Q: The target is a septal ring lytic transglycosylase RlpA family protein from Hyphomicrobiales.

Target sequence: MIKASFYESGHRTASGEAFDPNGFTAASRTLPFGARLHLKNPKTGQSVTVRVNDRGPFVRGRSLDLARGAAAALGMIGRGVATLEVARLD

Starting minibinder: MVDEEDGRLALEHLFNMYKKKYPNITKLELINKFIKDDKKLMKLMEEKGVRNLTEEEKKELLVQIKKVMRKERKKLQ

The predicted pose of the binder on its target:
Amino acid sequence: MIKASFYESGHRTASGEAFDPNGFTAASRTLPFGARLHLKNPKTGQSVTVRVNDRGPFVRGRSLDLARGAAAALGMIGRGVATLEVARLD
Amino acid sequence: MVDEEDGRLALEHLFNMYKKKYPNITKLELINKFIKDDKKLMKLMEEKGVRNLTEEEKKELLVQIKKVMRKERKKLQ
Repeated sequence: MIKASFYESGHRTASGEAFDPNGFTAASRTLPFGARLHLKNPKTGQSVTVRVNDRGPFVRGRSLDLARGAAAALGMIGRGVATLEVARLD
Repeated sequence: MVDEEDGRLALEHLFNMYKKKYPNITKLELINKFIKDDKKLMKLMEEKGVRNLTEEEKKELLVQIKKVMRKERKKLQ
């Protein structure tokens, strides 16, 4: 289980891509760019796959920041944070 | 809360992002450019994707980044 929030503003991700707030991407302090993660929100039962293309958050207590599109698909927009089940696919 | 490992990872991130615009810059040059100007370093943090932090967390991260910068500068000189 990991704690995540989301973001919806930015220009370029740390991997060099244009940031797409409607995309299915994530920021991580340590995971390699291109890593694919299956995320499940146990409160909503909803799941998504995201790709790591950015860095952060630089604070203990949160492991991922999601692009808004992924957060919306997980039903976490209203709370702004969620504790998620995570599995690395690759 | 923000610790020194967060500062180390943040400095690495900022260097990598800054290098995209200035590909020949060294880490020592980046450190010397920002270490003595907190406003300039905070602006860099905001511009280069240090996000979703409270004001307190941003101040804590700034302190930790500068601590890491001092250690790296000593090592690189």

A: Every structure and binding effect here is computed, not measured.

Q: The binder's Lys20, in helix 1, hydrogen-bonds to the backbone of target Ala14. Tighter or looser binding with methionine in its place?

A: Much tighter, by prediction. Met20 packs against Ala14, a small nonpolar patch that probably suits an uncharged side chain. This mutant becomes the parent sequence.

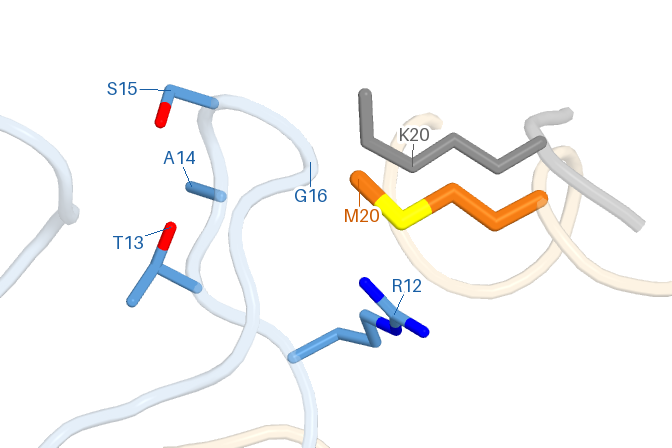
Methionine replacing Lys20 near target Thr13 and Ala14, with the old side chain gray, the new orange and target residues blue. These views use one predicted model apiece and draw its polar contacts as dashes; the text goes by what most predictions agree on, which may be fewer bonds.

Q: Binder Met1 makes a backbone hydrogen bond with target Arg60. Arg51 touches the target's Tyr7, salt-bridges Asp54 and Asp65, and bonds to Arg55's backbone. Does isoleucine at both positions sacrifice strength?

A: No, predicted strength is preserved. Ile1 keeps the backbone bond, while Ile51 retains only Tyr7. The parent stays.

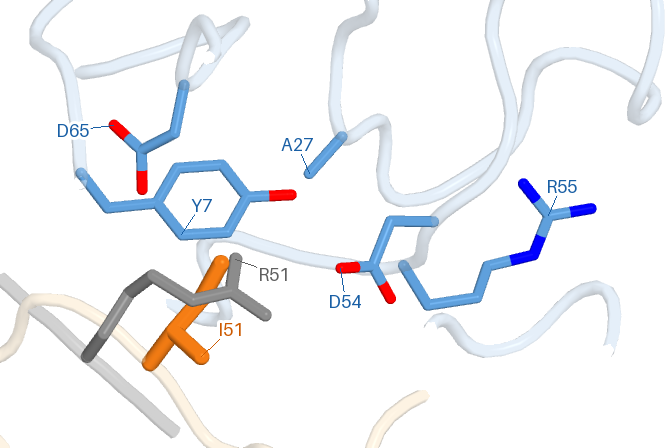
Isoleucine replacing Arg51 near target Tyr7, Asp54 and Asp65.

Q: Say we engineer isoleucine in place of Ala10, which lies against target Phe58. Gain, loss, or no real change?

A: A large predicted loss. No reliable pose emerges, perhaps because the branched side chain cannot fit.

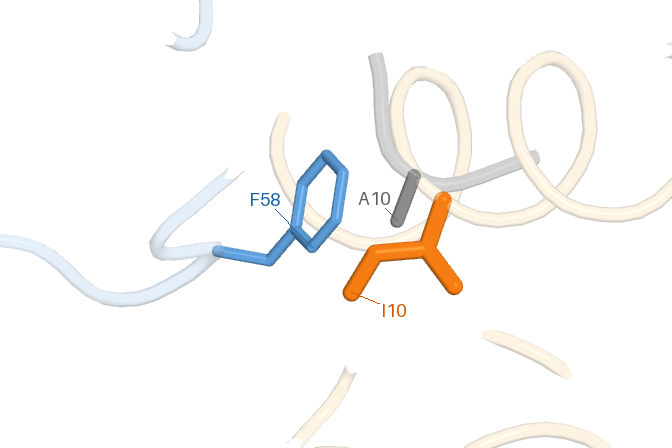
Isoleucine replacing Ala10 beside target Phe58.

Q: Ala10 and the loop residue Val50 both meet target Phe58. Tighter or looser with leucine at 10 and alanine at 50?

A: Far looser in the model, with no dependable pose. Crowding at 10 is plausible again, but either mutation could be responsible.

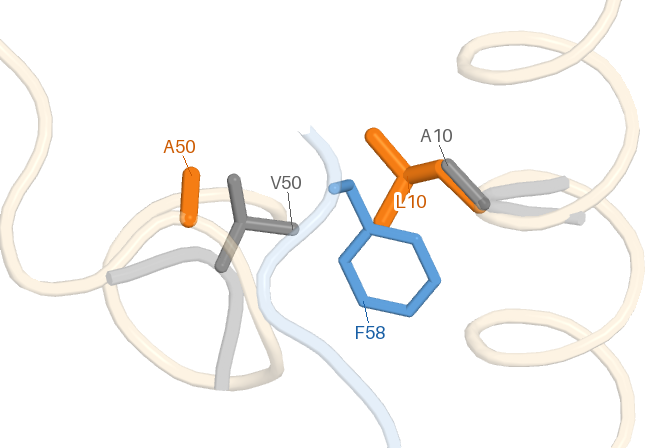
Leucine replacing Ala10 and alanine replacing Val50 around target Phe58.

Q: Glu57, in helix 4, rests on target Val59. Does leucine there sacrifice strength?

A: Yes, heavily, by prediction. Leu57 only grazes Val59, and binder Asn52 loses its hydrogen bond to target Asp65. Glutamate may also suit the nearby target arginines better.

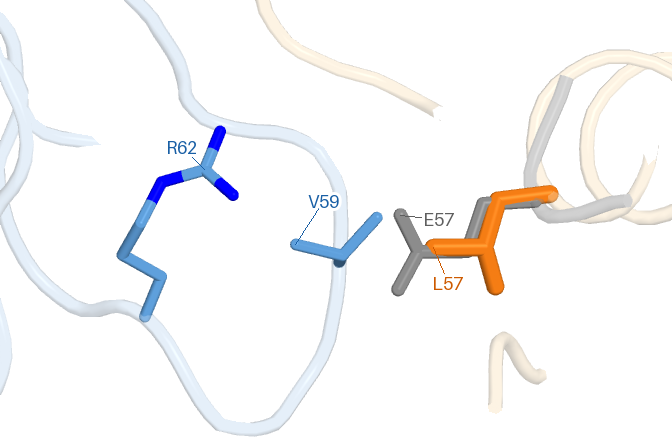
Leucine replacing Glu57 near target Val59 and Arg62.

Q: Say we put alanine in place of Leu61, another helix 4 residue, which touches target Phe58. Gain, loss, or no real change?

A: A predicted loss. Ala61 seems too short to reach the ring, although binder Asp6 gains a hydrogen bond to target Arg60's backbone.

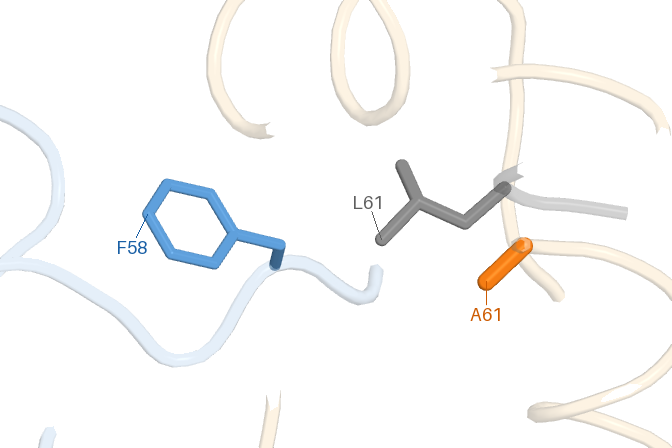
Alanine replacing Leu61 near target Phe58.

Q: Tighter or looser with serine in place of Leu53, a loop residue against target Val59?

A: Predicted binding is much looser, and the pose uncertain. Small, polar serine probably cannot replace leucine's hydrophobic packing.

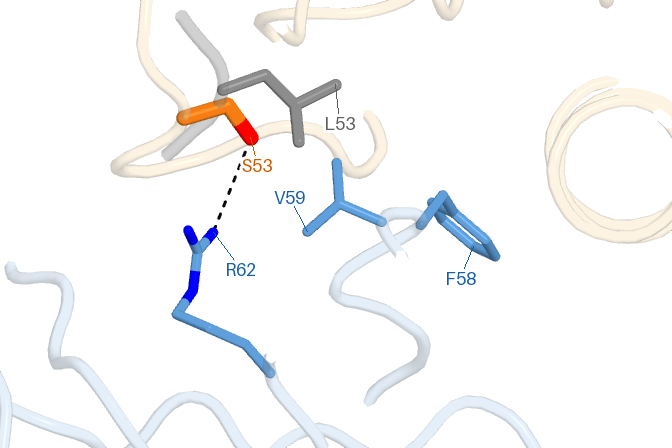
Serine replacing Leu53 near target Phe58, Val59 and Arg62.

Q: Does tyrosine in place of Leu61, against target Phe58, sacrifice strength?

A: Yes, the predicted drop is large, with no convincing pose. Tyrosine may be too bulky for the space.

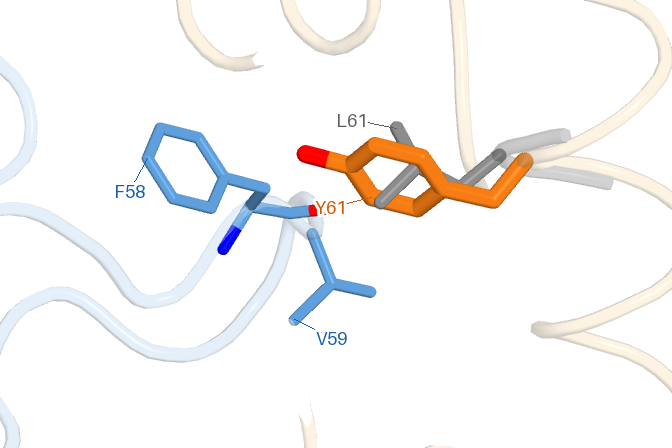
Tyrosine replacing Leu61, overlaid on the parent's pose near target Phe58 and Val59.

Q: Say isoleucine alone replaces Arg51, which engages the target's Tyr7, Asp54, Arg55 and Asp65. Gain, loss, or no real change?

A: No real change is predicted, so the parent stays. Ile51 keeps Tyr7, and binder Asn52 now packs against Asp65. Nonpolar packing may offset the missing salt bridges.

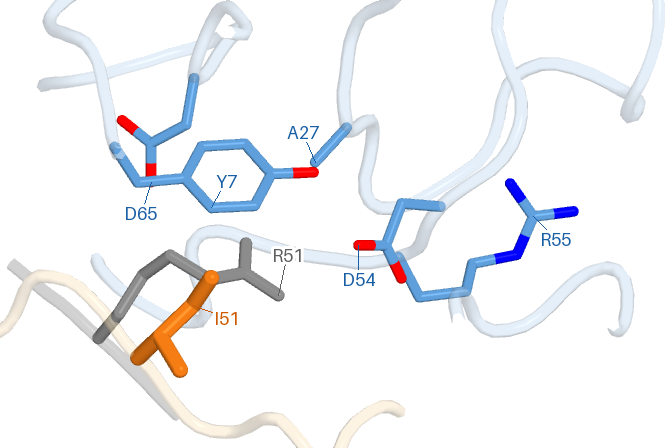
Isoleucine replacing Arg51 near target Tyr7, Arg55 and Asp65.

Q: His13 lies against target Arg55 and Phe58, and Leu53 against Val59. Tighter or looser with leucine at 13 and tryptophan at 53?

A: Much looser, the prediction says, without a trustworthy pose. Losing histidine's ring or adding tryptophan's bulk could each explain it.

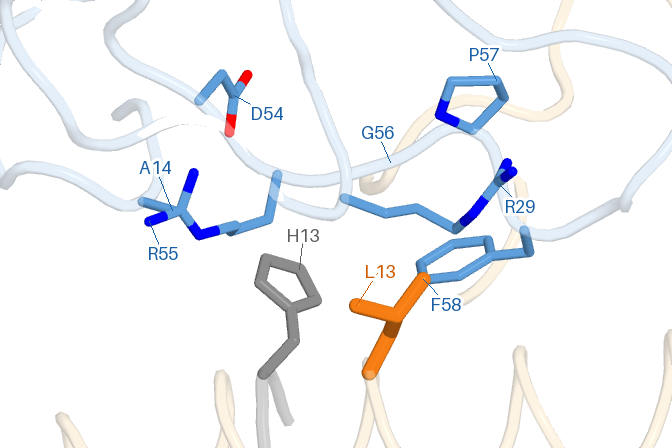
Leucine replacing His13 near target Arg55 and Phe58.

Q: Lys21 has no lasting target contact, while Leu61 touches target Phe58. Does glutamate at 21 with alanine at 61 sacrifice strength?

A: No, predicted strength improves greatly, and both mutations enter the parent sequence. Neither residue holds a contact, and binder Asp6 again bonds to target Arg60's backbone. Ala61 alone was unfavorable, which points to Glu21 or the combination. The contacts don't explain it, though negative charge may suit this arginine-rich surface.

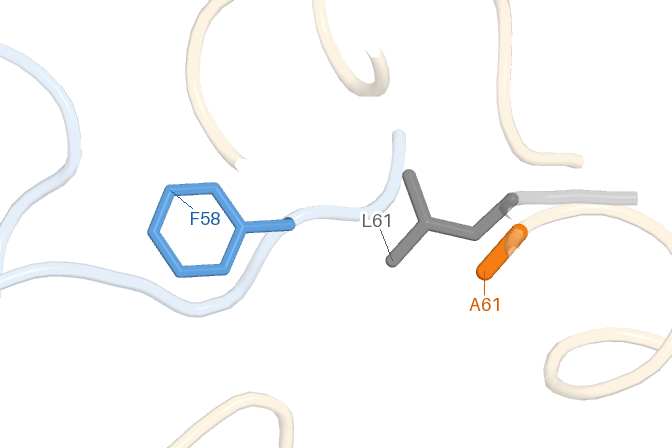
Alanine replacing Leu61 near target Phe58.

Q: Say we engineer methionine in place of Gly49, a loop residue just brushing target Arg55 and Phe58. Gain, loss, or no real change?

A: A large computed loss. Met49 packs on Phe58 and binder Arg51 gains a backbone bond to target Arg62, but binder Asp6 loses contacts with Val59 and Arg60. The loop may need glycine's flexibility.

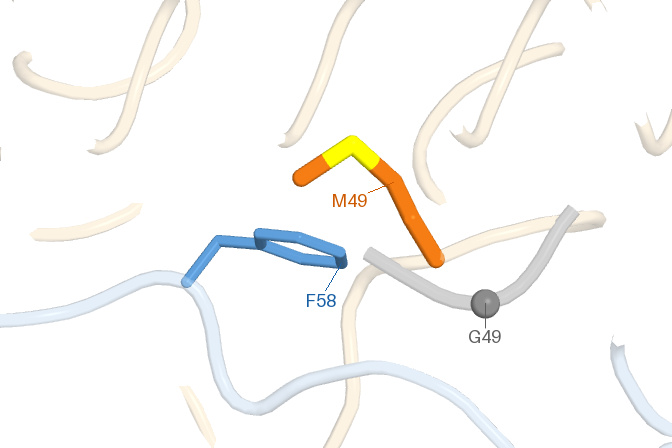
Methionine replacing Gly49 beside target Phe58.

Q: Asp3 touches and salt-bridges target Arg60. Tighter or looser with leucine there?

A: Neither, really, in the prediction, so Asp3 stays. Leu3 still packs on Arg60, while binder Asp6 loses its packing and backbone bond there. The salt bridge seems dispensable.

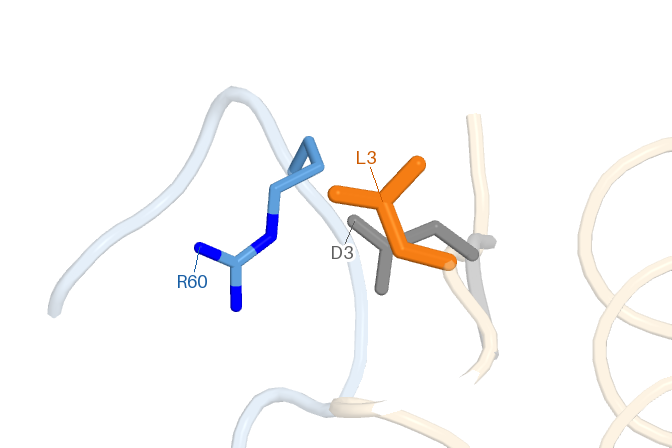
Leucine replacing Asp3 beside target Arg60.

Q: Does lysine in place of Arg51 sacrifice strength, given arginine's contacts with target Tyr7, Asp54, Arg55 and Asp65?

A: Yes, predicted strength falls. Lys51 keeps Tyr7 and Asp54 but loses the other two. Isoleucine was tolerated in the earlier parent, so lysine may bear the cost of burying a charge without arginine's full bonding.

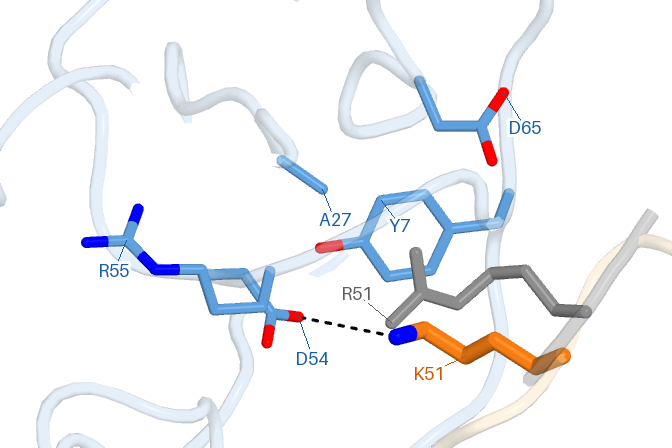
Lysine replacing Arg51 near target Tyr7, Asp54 and Asp65.

Q: Asn52 hydrogen-bonds to the target's Ser5, Asp65 and Phe6 backbone, and through its own backbone to Arg62. Say we put lysine there. Gain, loss, or no real change?

A: A large modelled loss. Lys52 keeps the Phe6 and Arg62 bonds and touches Tyr7, but loses Ser5 and Asp65. The site probably favors a short amide that both donates and accepts hydrogen bonds.

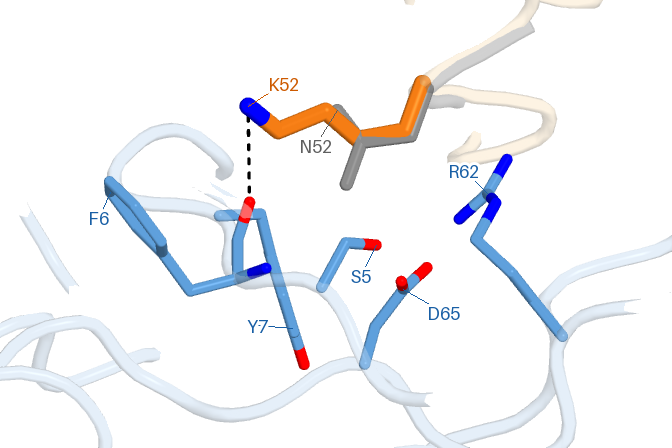
Lysine replacing Asn52 near target Ser5, Phe6 and Asp65.

Q: Leu9 packs against target Arg29 and Phe58, and Val50 against Phe58. Tighter or looser with alanine at 9 and isoleucine at 50?

A: Far looser, as computed. Both still touch Phe58, but the Arg29 contact goes, as does binder Asn52's bond to Asp65. Lost packing at 9 or crowding at 50 could be the cause.

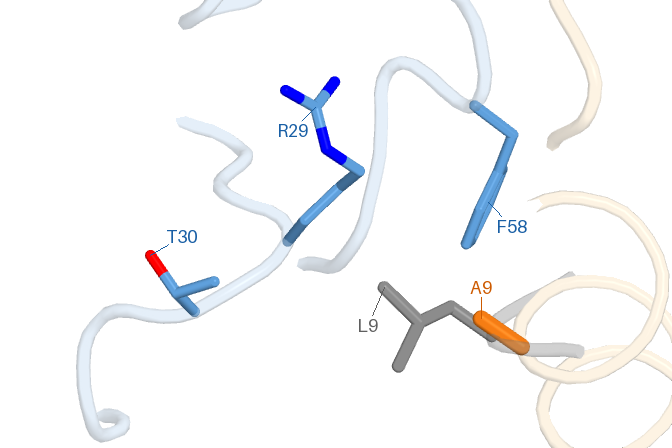
Alanine replacing Leu9 near target Arg29 and Phe58.

Q: Does methionine in place of Asn52, with its bonds to target Ser5, Phe6, Arg62 and Asp65, sacrifice strength?

A: Yes, severely in the prediction, leaving no credible pose. Methionine is longer and lacks the amide this polar site seems to favor.

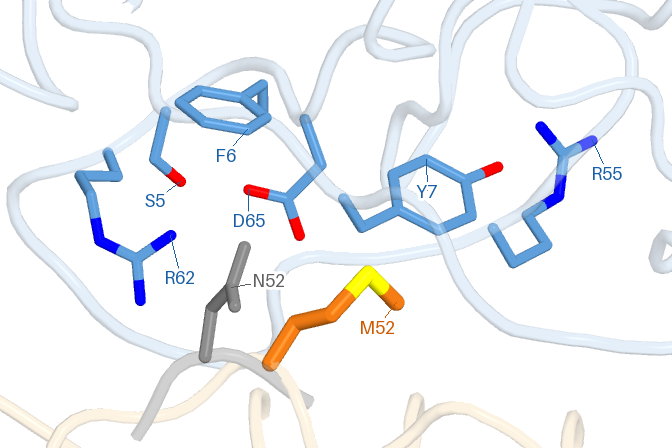
Methionine replacing Asn52, overlaid on the parent's pose near target Ser5, Phe6 and Asp65.

Q: Asp6, in helix 1, touches target Phe58, Val59 and Arg60, forming a salt bridge and a hydrogen bond with the last. Say we put valine there. Gain, loss, or no real change?

A: A predicted gain, making this the parent sequence. Val6 packs against Arg29, Phe58 and Arg60. Nonpolar contact beside the ring apparently outweighs the lost polar bonds, including binder Asn52's to Asp65.

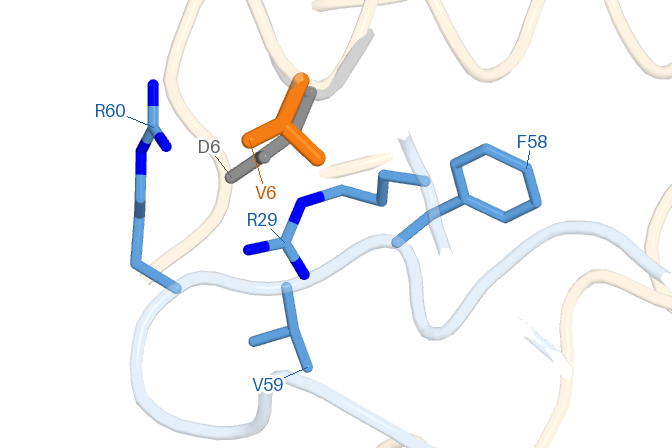
Valine replacing Asp6 among target Arg29, Phe58, Val59 and Arg60.

Q: Which design comes out best overall?

A: That one, carrying Val6, Met20, Glu21 and Ala61. It is predicted to bind far better than the start, with a confidently modelled interface.

Final sequence: MVDEEVGRLALEHLFNMYKMEYPNITKLELINKFIKDDKKLMKLMEEKGVRNLTEEEKKEALVQIKKVMRKERKKLQ

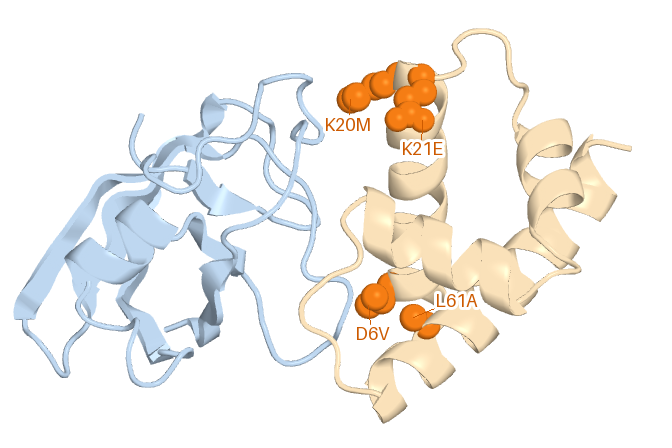
The final complex, target pale blue and binder pale orange, with side chains that differ from the start as orange spheres.

Q: What does this target want from a binder?

A: The predictions favor a snug, largely nonpolar fit around the target's Phe58 and Val59. Binder Val6, Leu9, Ala10, His13 and Val50 surround the ring, while Leu53 and Glu57 meet Val59. Met20 adds packing at target Ala14, and Asn52 supplies hydrogen bonds to target Ser5, Phe6 and Arg62. Glu21 is favored alongside Ala61, without direct contact.

Salt bridges appear to matter less, since binder positions 3 and 51 tolerate leucine and isoleucine respectively. The predictions argue against extra bulk at 10, 49 or 61, serine at 53, leucine at 57, lysine at 51, and long side chains in place of Asn52.